# Shaping a nanobody against the ATP-cone domain of NrdR

How does one small binding surface meet acids, a base and greasy side chains all at once? This site on the ATP-cone domain of the Synechococcus transcriptional repressor NrdR poses that problem. Its helices display carboxylates beside leucines and glutamines, while a neighboring loop offers an arginine.

Target sequence: ITVVKRSGTRETFSRSKLLTGLVRACEKTGLETNRLELLVEEIELQLQQRNQKEITSQQLGDLVLEELGDLSEVAYVRFASVYGKFSGISD

Starting nanobody: QVQLVESGGGLVQVGGSLRLSCVVSGSVSNINIVGWYRQAPGKRREMVADIFGDGSISYAGSVKGRFTISRDNAKKTSYLQMNNVKPEDTGVYYCRLFARRRYWGQGTQVTVSS

The predicted pose of the binder on its target:
């Protein structure tokens, strides 16, 4: 599954990059790493279900924010504010 | 108060068609995702179709070519046109909307008879 960035650059989706960005955004929010691993699994399942080989970084970010918003408003805001700085989603 | 109300579910014969509607009431702006999920008995809820804020559309592989998602912004309504339905399409269909937070409808039952 390929992520298409705003620049047009293509990058293979990285579970580890997404998880790293989530762990950083969720520092001091009370969310445990294993909860974030479950969120990443949900994203991976959604990507596998889709009949498309490419997803834009904006689309991926929106899917992540949707799931994160159910868990923590603080984590949502933090992830949204640093979203473009963590490689693997929007860079 | 944002509420999503699905309609159009029911019985449909294998190979038939059905159109689901989801009306959004209340004030909502900057919609990031409008979409449909479904859940068959004993299975996980699964993605069916999404419209993203930029207008791009994504389908689950299991429904591509058979289902079409569309949206009427003036009526604040999304539609799922289900064509050539199969027994595996049976389930409860939920519309969802993401705009800062996620909203779910109550679900509408679709039953495909063979």
């Amino acid at each position: 599954i390929t992520v298409v960035k705003r620049s047009g650059t293509r990058e293979t989706f990285s579970r580890s990059k997404l998880l790293t960005g989530l762990v950083r955004a969720c520092e001091k929010t009370g969310l445990e790493t294993n909860r974030l691993e479950l969120l990443v699994e949900e994203i991976e399942l959604q990507l596998q279900q889709r009949n498309q080989k490419e997803i834009t970084s904006q689309q991926l970010g929106d899917l992540v924010l949707e799931e994160l918003g159910d868990l923590s408003e603080v984590a949502y805001v933090r992830f949204a504010s640093v979203y473009g700085k963590f490689s693997g989603i929007s860079d | 108060q944002v509420q999503l109300v699905e309609s159009g579910g029911g019985l449909v014969q294998v190979g038939g068609s059905l159109r689901l509607s989801c009306v959004v009431s209340g004030s909502v702006s900057n919609i990031n995702i409008v979409g449909w999920y479904r859940q068959a008995p004993g299975k996980r809820r699964e993605m069916v179709a999404d419209i993203f804020g930029d207008g791009s559309i994504s389908y689950a592989g299991s429904v591509k070519g058979r289902f079409t998602i569309s949206r009427d912004n003036a009526k604040k309504t999304s539609y799922l046109q289900m064509n050539n339905v199969k027994p595996e399409d049976t389930g409860v269909y939920y519309c969802r909307l993401f705009a800062r937070r996620r909203y779910w409808g109550q679900g509408t039952q679709v039953t495909v008879s063979s």

Numbering runs sequentially along each chain, not by an antibody scheme. All structures here are predicted, and every effect comes from comparing computed interfaces, not from measurement.

At the start, the binder's CDR1 rests on target D62 and L63. CDR2 meets target R50, Q52, Q59 and L63, while CDR3 faces L65, E66, E67, D70 and Y76. Every replacement is in the binder, and each variant is built on and compared with the running best, initially the starting design.

## 1. What follows from D to T at position 54, R to I at 100 and R to N at 102?

Predicted affinity falls sharply, and no reliable bound structure emerges. In the starting design, CDR2's D54 has no stable partner and CDR3's R100 only grazes target Y76. R102, however, forms salt bridges with target E66, E67 and D70. A short, neutral asparagine cannot supply these, which makes it the likeliest cause.

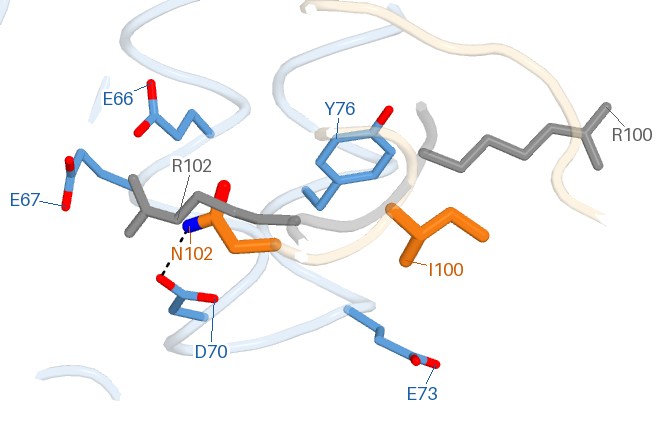
R to N at 102 and R to I at 100 near target E66, E67, D70 and Y76, with old side chains gray, new ones orange and target residues blue. Each close-up shows one of several predicted models, with close polar atoms joined by dashes; the text follows the consensus of the predictions, so the two can differ.

## 2. How about I to H at position 33, S to K at 56 and I to N at 57?

The calculation strongly disfavors this variant and cannot place it with confidence. Binder I33, in CDR1, packs against target D62 and L63, and polar histidine may suit that leucine poorly. In CDR2, lysine displaces the serine that hydrogen-bonds to target Q59, while I57 has no lasting contact to lose.

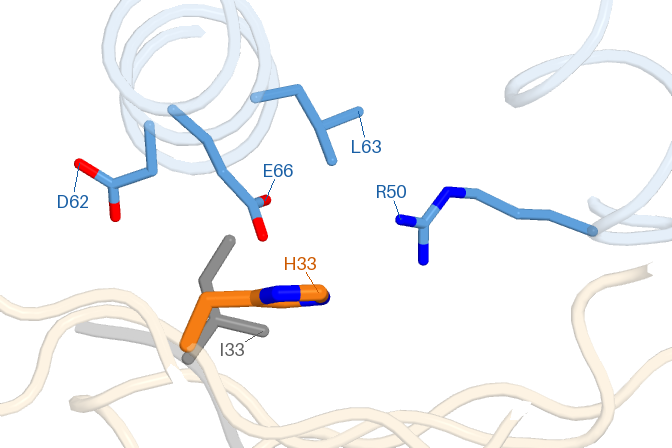
I to H at 33, with target D62, L63 and E66.

## 3. Can CDR2 take D to N at positions 50 and 54, with S to R at 58?

Predicted binding is greatly reduced, and the pose becomes uncertain. Binder D50 forms a salt bridge with target R50, and binder S58 hydrogen-bonds to target R50 and Q52. The variant removes negative charges and puts a positive one beside that arginine, so repulsion plausibly takes over from attraction.

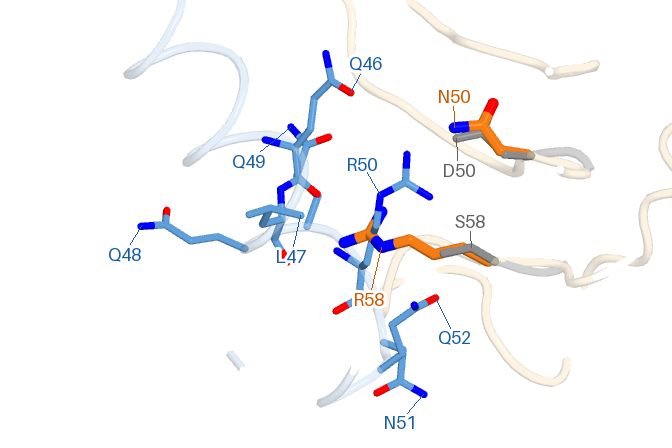
S to R at 58 and D to N at 50, overlaid on the earlier pose near target R50, N51 and Q52.

## 4. What comes of S to T at position 56, R to V at 96 and R to H at 102?

The set is predicted to be highly deleterious, with no dependable pose. Threonine keeps a hydroxyl where serine meets target Q59. CDR3, though, loses both arginines that pair with target E66, and valine and a mostly neutral histidine probably offer that acidic patch too little.

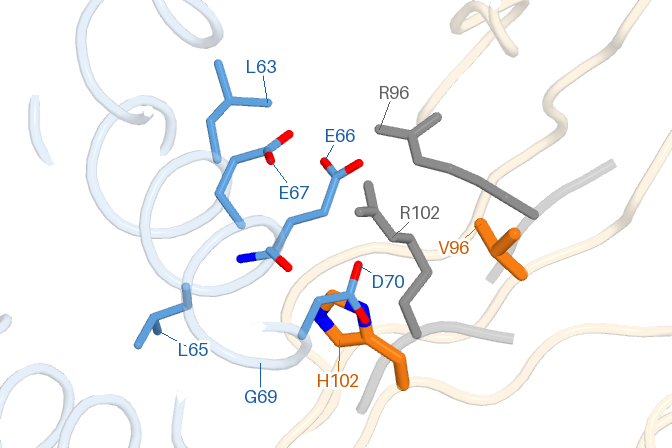
R to H at 102 and R to V at 96, with target E66, E67 and D70.

## 5. And Y to V at position 59, R to N at 96 and R to G at 100?

Predicted affinity falls, though the complex still holds a pose. Binder N96 trades arginine's salt bridge and packing with target E66 for a hydrogen bond, and removes a positive charge near target R50. V59 in CDR2 and G100 in CDR3 merely brush the target, as their predecessors do. Binder I33 and S58 gain packing on target E66 and R50, respectively. These mixed changes leave the cause unclear.

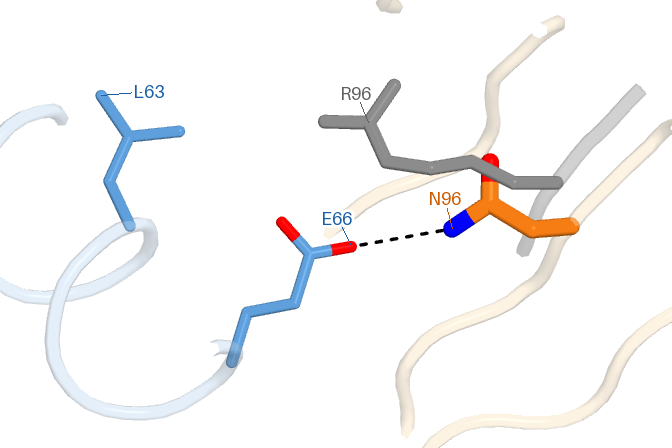
R to N at 96, beside target L63 and E66.

## 6. Where do S to Q at position 56, R to K at 96 and R to Y at 102 lead?

They are predicted to weaken binding severely, and the docking is unreliable. Glutamine could still hydrogen-bond to target Q59, and lysine keeps a charge for E66. Tyrosine cannot form R102's salt bridges, so suspicion again falls on binder position 102.

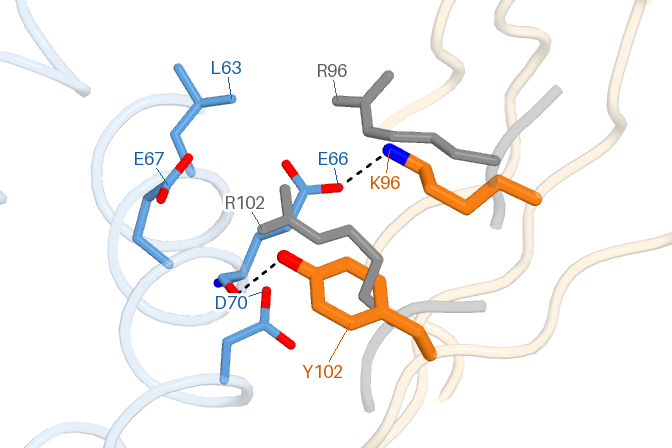
R to Y at 102 and R to K at 96, with target E66, E67 and D70.

## 7. What about S to M at position 56, S to D at 58 and A to S at 99?

Predicted affinity rises, and all three replacements enter the running best. Binder D58 forms a salt bridge with target R50, hydrogen-bonds to the backbone of Q52 and packs against both. A second carboxylate beside the arginine plausibly helps, though its share is not isolated.

Binder M56 packs on target Q59 in place of serine's hydrogen bond, and binder D54 now hydrogen-bonds to that glutamine. In CDR3, F98 gains packing on target D62, while S99, like the alanine, has no persistent contact.

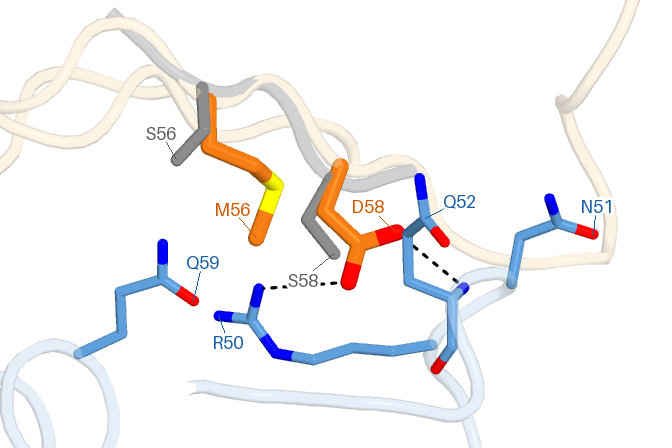
S to D at 58 and S to M at 56, with target R50, Q52 and Q59.

## 8. How does the binder respond to N to R at position 32, F to W at 52 and D to S at 58?

Predicted binding is reduced. CDR1's R32 adds a salt bridge to target D62, binder W52 extends its packing to target R50, and framework M47 regains a backbone hydrogen bond to target Q49. But binder S58 keeps only a hydrogen bond to target Q52, giving up the salt bridge to R50. Binder I33 also leaves target L63, and D54 loses target Q59. The missing carboxylate or the bulkier ring may outweigh the gains.

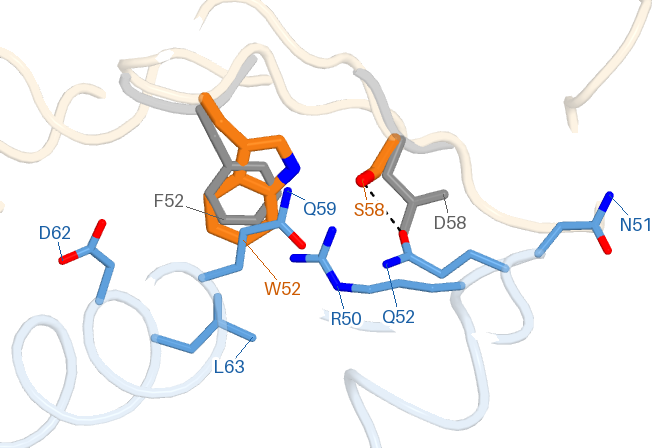
F to W at 52 and D to S at 58, with target R50, Q52, Q59 and L63.

## 9. What if we make D to T at position 50, R to S at 96 and R to G at 102?

This variant is heavily disfavored by the calculation and finds no settled pose. Small neutral residues replace CDR2's D50, which pairs with target R50, and the CDR3 arginines facing the target's acids. Charge pairing is presumably lost at both ends of the site.

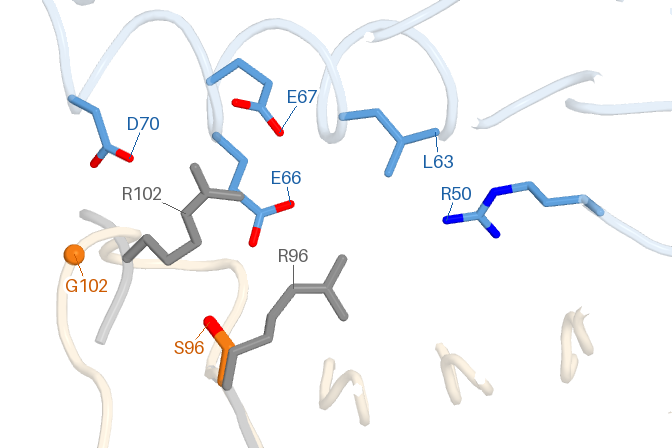
R to G at 102 and R to S at 96, overlaid on the earlier pose near target E66, E67 and D70.

## 10. What is the effect of F to R at position 52, D to Q at 58 and R to V at 102?

Predicted affinity falls steeply, leaving no trustworthy structure. Binder F52 lies against target Q59 and L63, a patch likely to suit a ring better than a charge. The other replacements remove salt-bridge partners for target R50 and the acidic patch, so any of the three could be responsible.

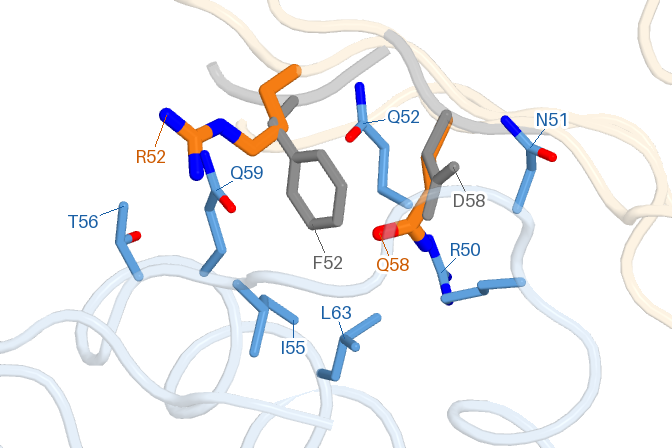
D to Q at 58 and F to R at 52, overlaid on the earlier pose near target R50, Q52, Q59 and L63.

## 11. How do D to P at position 50, I to V at 57 and F to I at 98 fare?

They are predicted to weaken binding greatly, with the pose left in doubt. Proline removes a carboxylate from beside target R50 and may distort the CDR2 backbone. Isoleucine lacks the flat ring that binder F98 lays against target D62, L65, E66 and Y76. Binder I57 only skims target Q52, so it probably matters less.

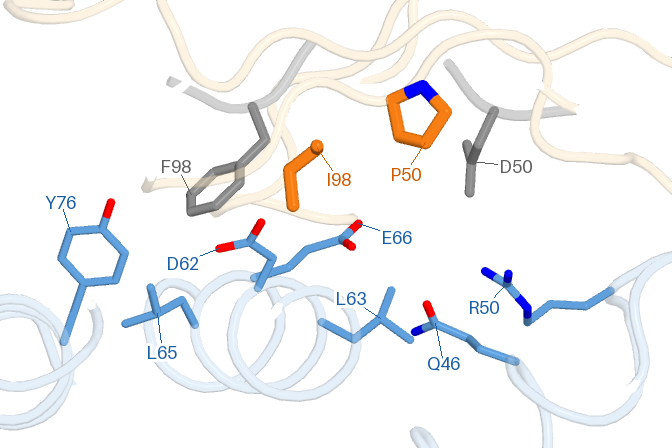
F to I at 98 and D to P at 50, with target R50, D62, L65, E66 and Y76.

## 12. What happens with N to K at position 32, R to H at 96 and F to H at 98?

The combination is predicted to strengthen binding and becomes the running best. Binder H98 keeps phenylalanine's packing and adds hydrogen bonds to target Y76 and the backbone of D62. A polar ring seems well matched to this partly polar surface.

Binder H96 exchanges the salt bridge with target E66 for a hydrogen bond and no longer sets a like charge near target R50. K32 packs on target D62, as asparagine does. Elsewhere, binder M47 gains packing on target Q46, and the S99 backbone hydrogen-bonds to target Y76. No single replacement can claim the gain.

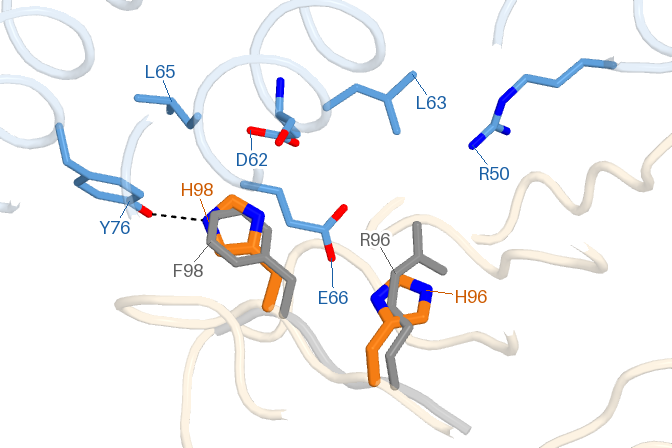
F to H at 98 and R to H at 96, with target D62, L65, E66 and Y76.

## 13. What does CDR2 make of D to E at positions 50 and 58, with I to A at 57?

Predicted binding is drastically reduced, and no convincing pose remains. Both of the binder's charges survive, but each side chain grows by a methylene, which may carry the carboxylates out of register with target R50. Alanine at 57, a position only lightly touching target Q52, could also alter the loop's shape.

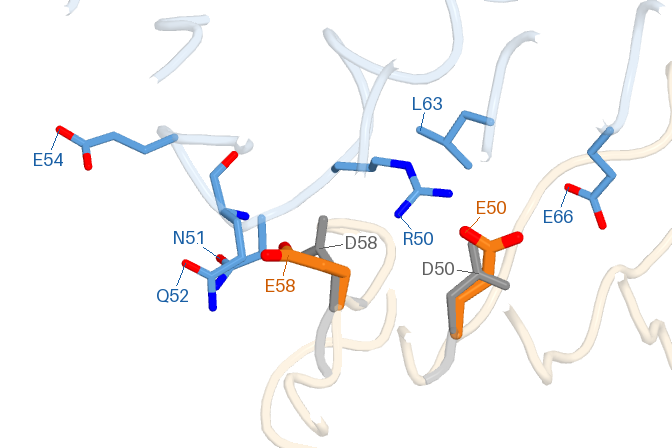
D to E at 58 and 50, overlaid on the earlier pose near target R50, N51 and Q52.

## 14. What results from F to Y at position 52, R to F at 100 and R to K at 102?

The change is predicted to be strongly deleterious, and the binder's placement is uncertain. Lysine keeps the charge but lacks the broad guanidinium group with which R102 spans target E66, E67 and D70. Tyrosine adds a hydroxyl near target Q59 and L63. Either may be costly, as may a ring at binder position 100, on the fringe by target Y76.

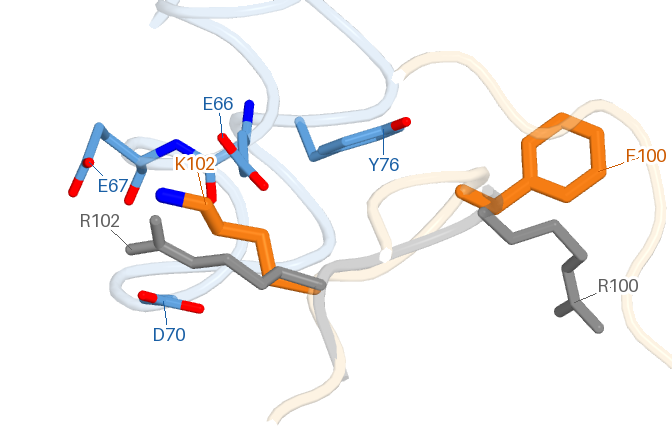
R to K at 102 and R to F at 100, overlaid on the earlier pose near target E66, E67, D70 and Y76.

## 15. And M to F at position 56, Y to F at 59 and R to L at 102?

Predicted affinity falls a long way, without a credible pose. Binder Y59 bonds to target N51 backbone to backbone, which phenylalanine could also do. Binder F56 puts a rigid ring where methionine meets target Q59. The clearest mismatch is probably leucine facing the target's carboxylates.

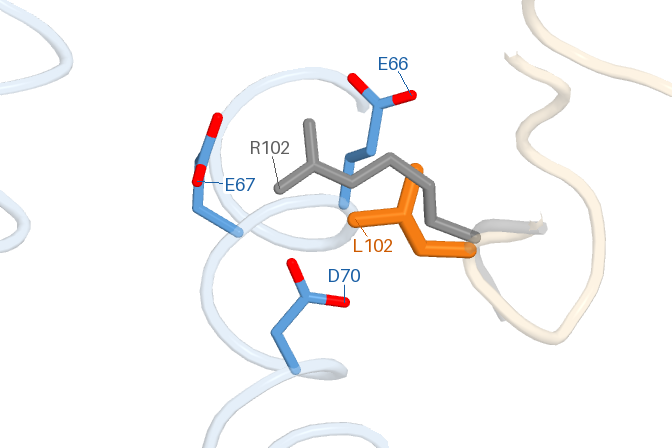
R to L at 102, overlaid on the earlier pose near target E66, E67 and D70.

## 16. How does CDR2 handle F to Y at position 52, D to Q at 54 and M to L at 56?

The calculation disfavors this by a wide margin and gives no firm pose. All three original residues touch target Q59: binder F52 and M56 by packing, D54 by a hydrogen bond. Even modest changes may upset this cluster when made together. Both variants with tyrosine at 52 fare very poorly, though neither isolates it.

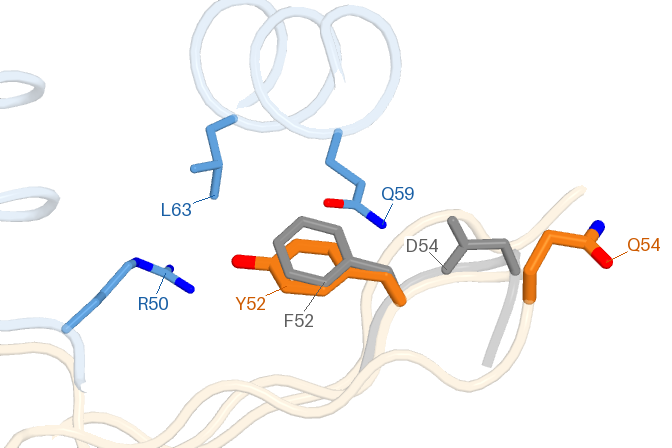
F to Y at 52 and D to Q at 54, overlaid on the earlier pose near target R50, Q59 and L63.

## 17. What follows from D to I at position 50, F to H at 52 and D to F at 58?

Binding is predicted to weaken dramatically, and the arrangement is unresolved. Hydrophobic residues replace both CDR2 aspartates that pair with target R50, while a more polar ring faces target L63. This likely reverses the pattern that the surface prefers.

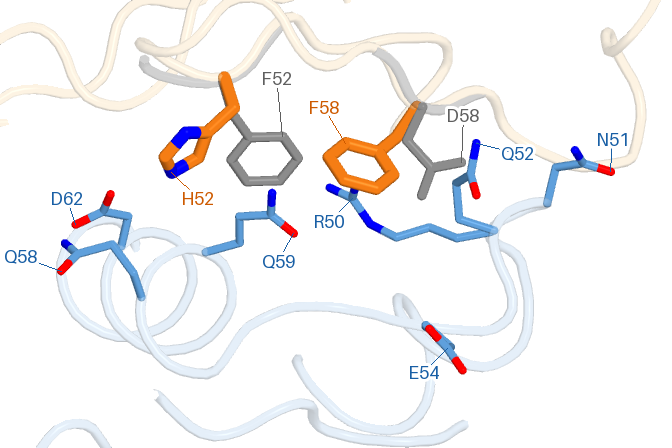
D to F at 58 and F to H at 52, overlaid on the earlier pose near target R50, Q52 and Q59.

## 18. What about I to L at position 57, Y to R at 59 and R to H at 102?

Predicted binding is much reduced, with no reliable pose. Leucine is a mild change at the interface's edge, but arginine at binder position 59 brings positive charge toward the loop bearing target R50. Histidine at 102 probably lacks the reach and charge to serve target E66, E67 and D70.

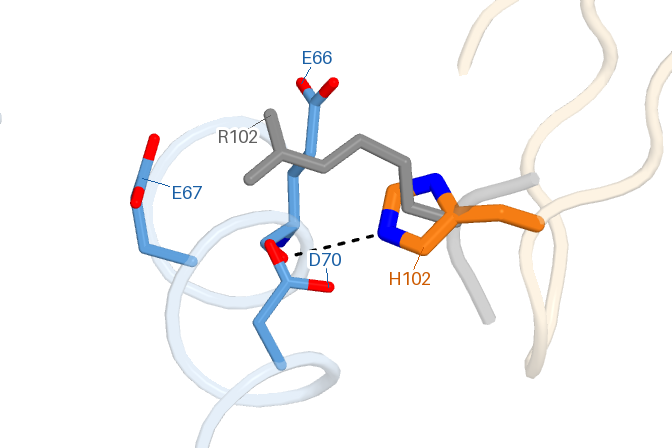
R to H at 102, with target E66, E67 and D70.

## What this target wants

The best design overall is variant 12, which carries K32, M56, D58, H96, H98 and S99. Its modelled interface is confident, and its predicted binding is greatly improved over the start.

Final nanobody: QVQLVESGGGLVQVGGSLRLSCVVSGSVSNIKIVGWYRQAPGKRREMVADIFGDGMIDYAGSVKGRFTISRDNAKKTSYLQMNNVKPEDTGVYYCHLHSRRRYWGQGTQVTVSS

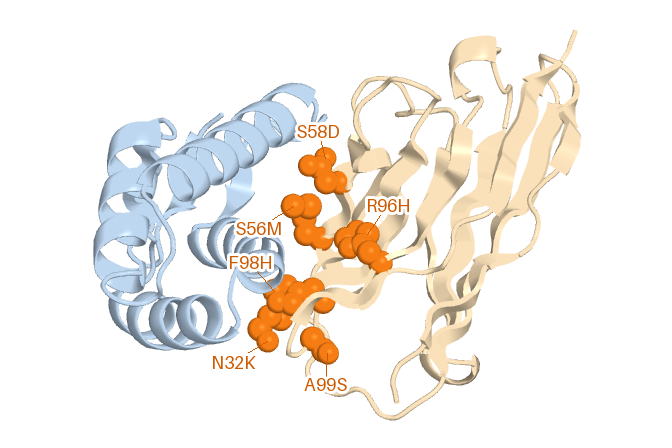
The final complex, with the target pale blue, the binder pale orange and side chains that differ from the start as orange spheres.

Because replacements always come in groups, preferences at single positions are inferences. The predictions favor arginine at binder position 102, against target E66, E67 and D70, and aspartates at 50 and 58, against target R50. Every variant that replaces R102 or D50 fares far worse, even those that keep the charge.

Between these anchors, the predictions favor nonpolar packing from binder I33 and F52 on target L63, with F52, M56 and D54 gathered around target Q59. In CDR3, they favor a ring at 98 that both packs and hydrogen-bonds, together with histidine at 96 for target E66. Framework residues complete the modelled interface, with Y37 and M47 on target Q46 and R44 paired with target E42.

The calculations argue against putting positive or greasy side chains in place of the aspartates, lengthening those aspartates, replacing the ring at 52, or leaving the target's acidic patch without its arginine.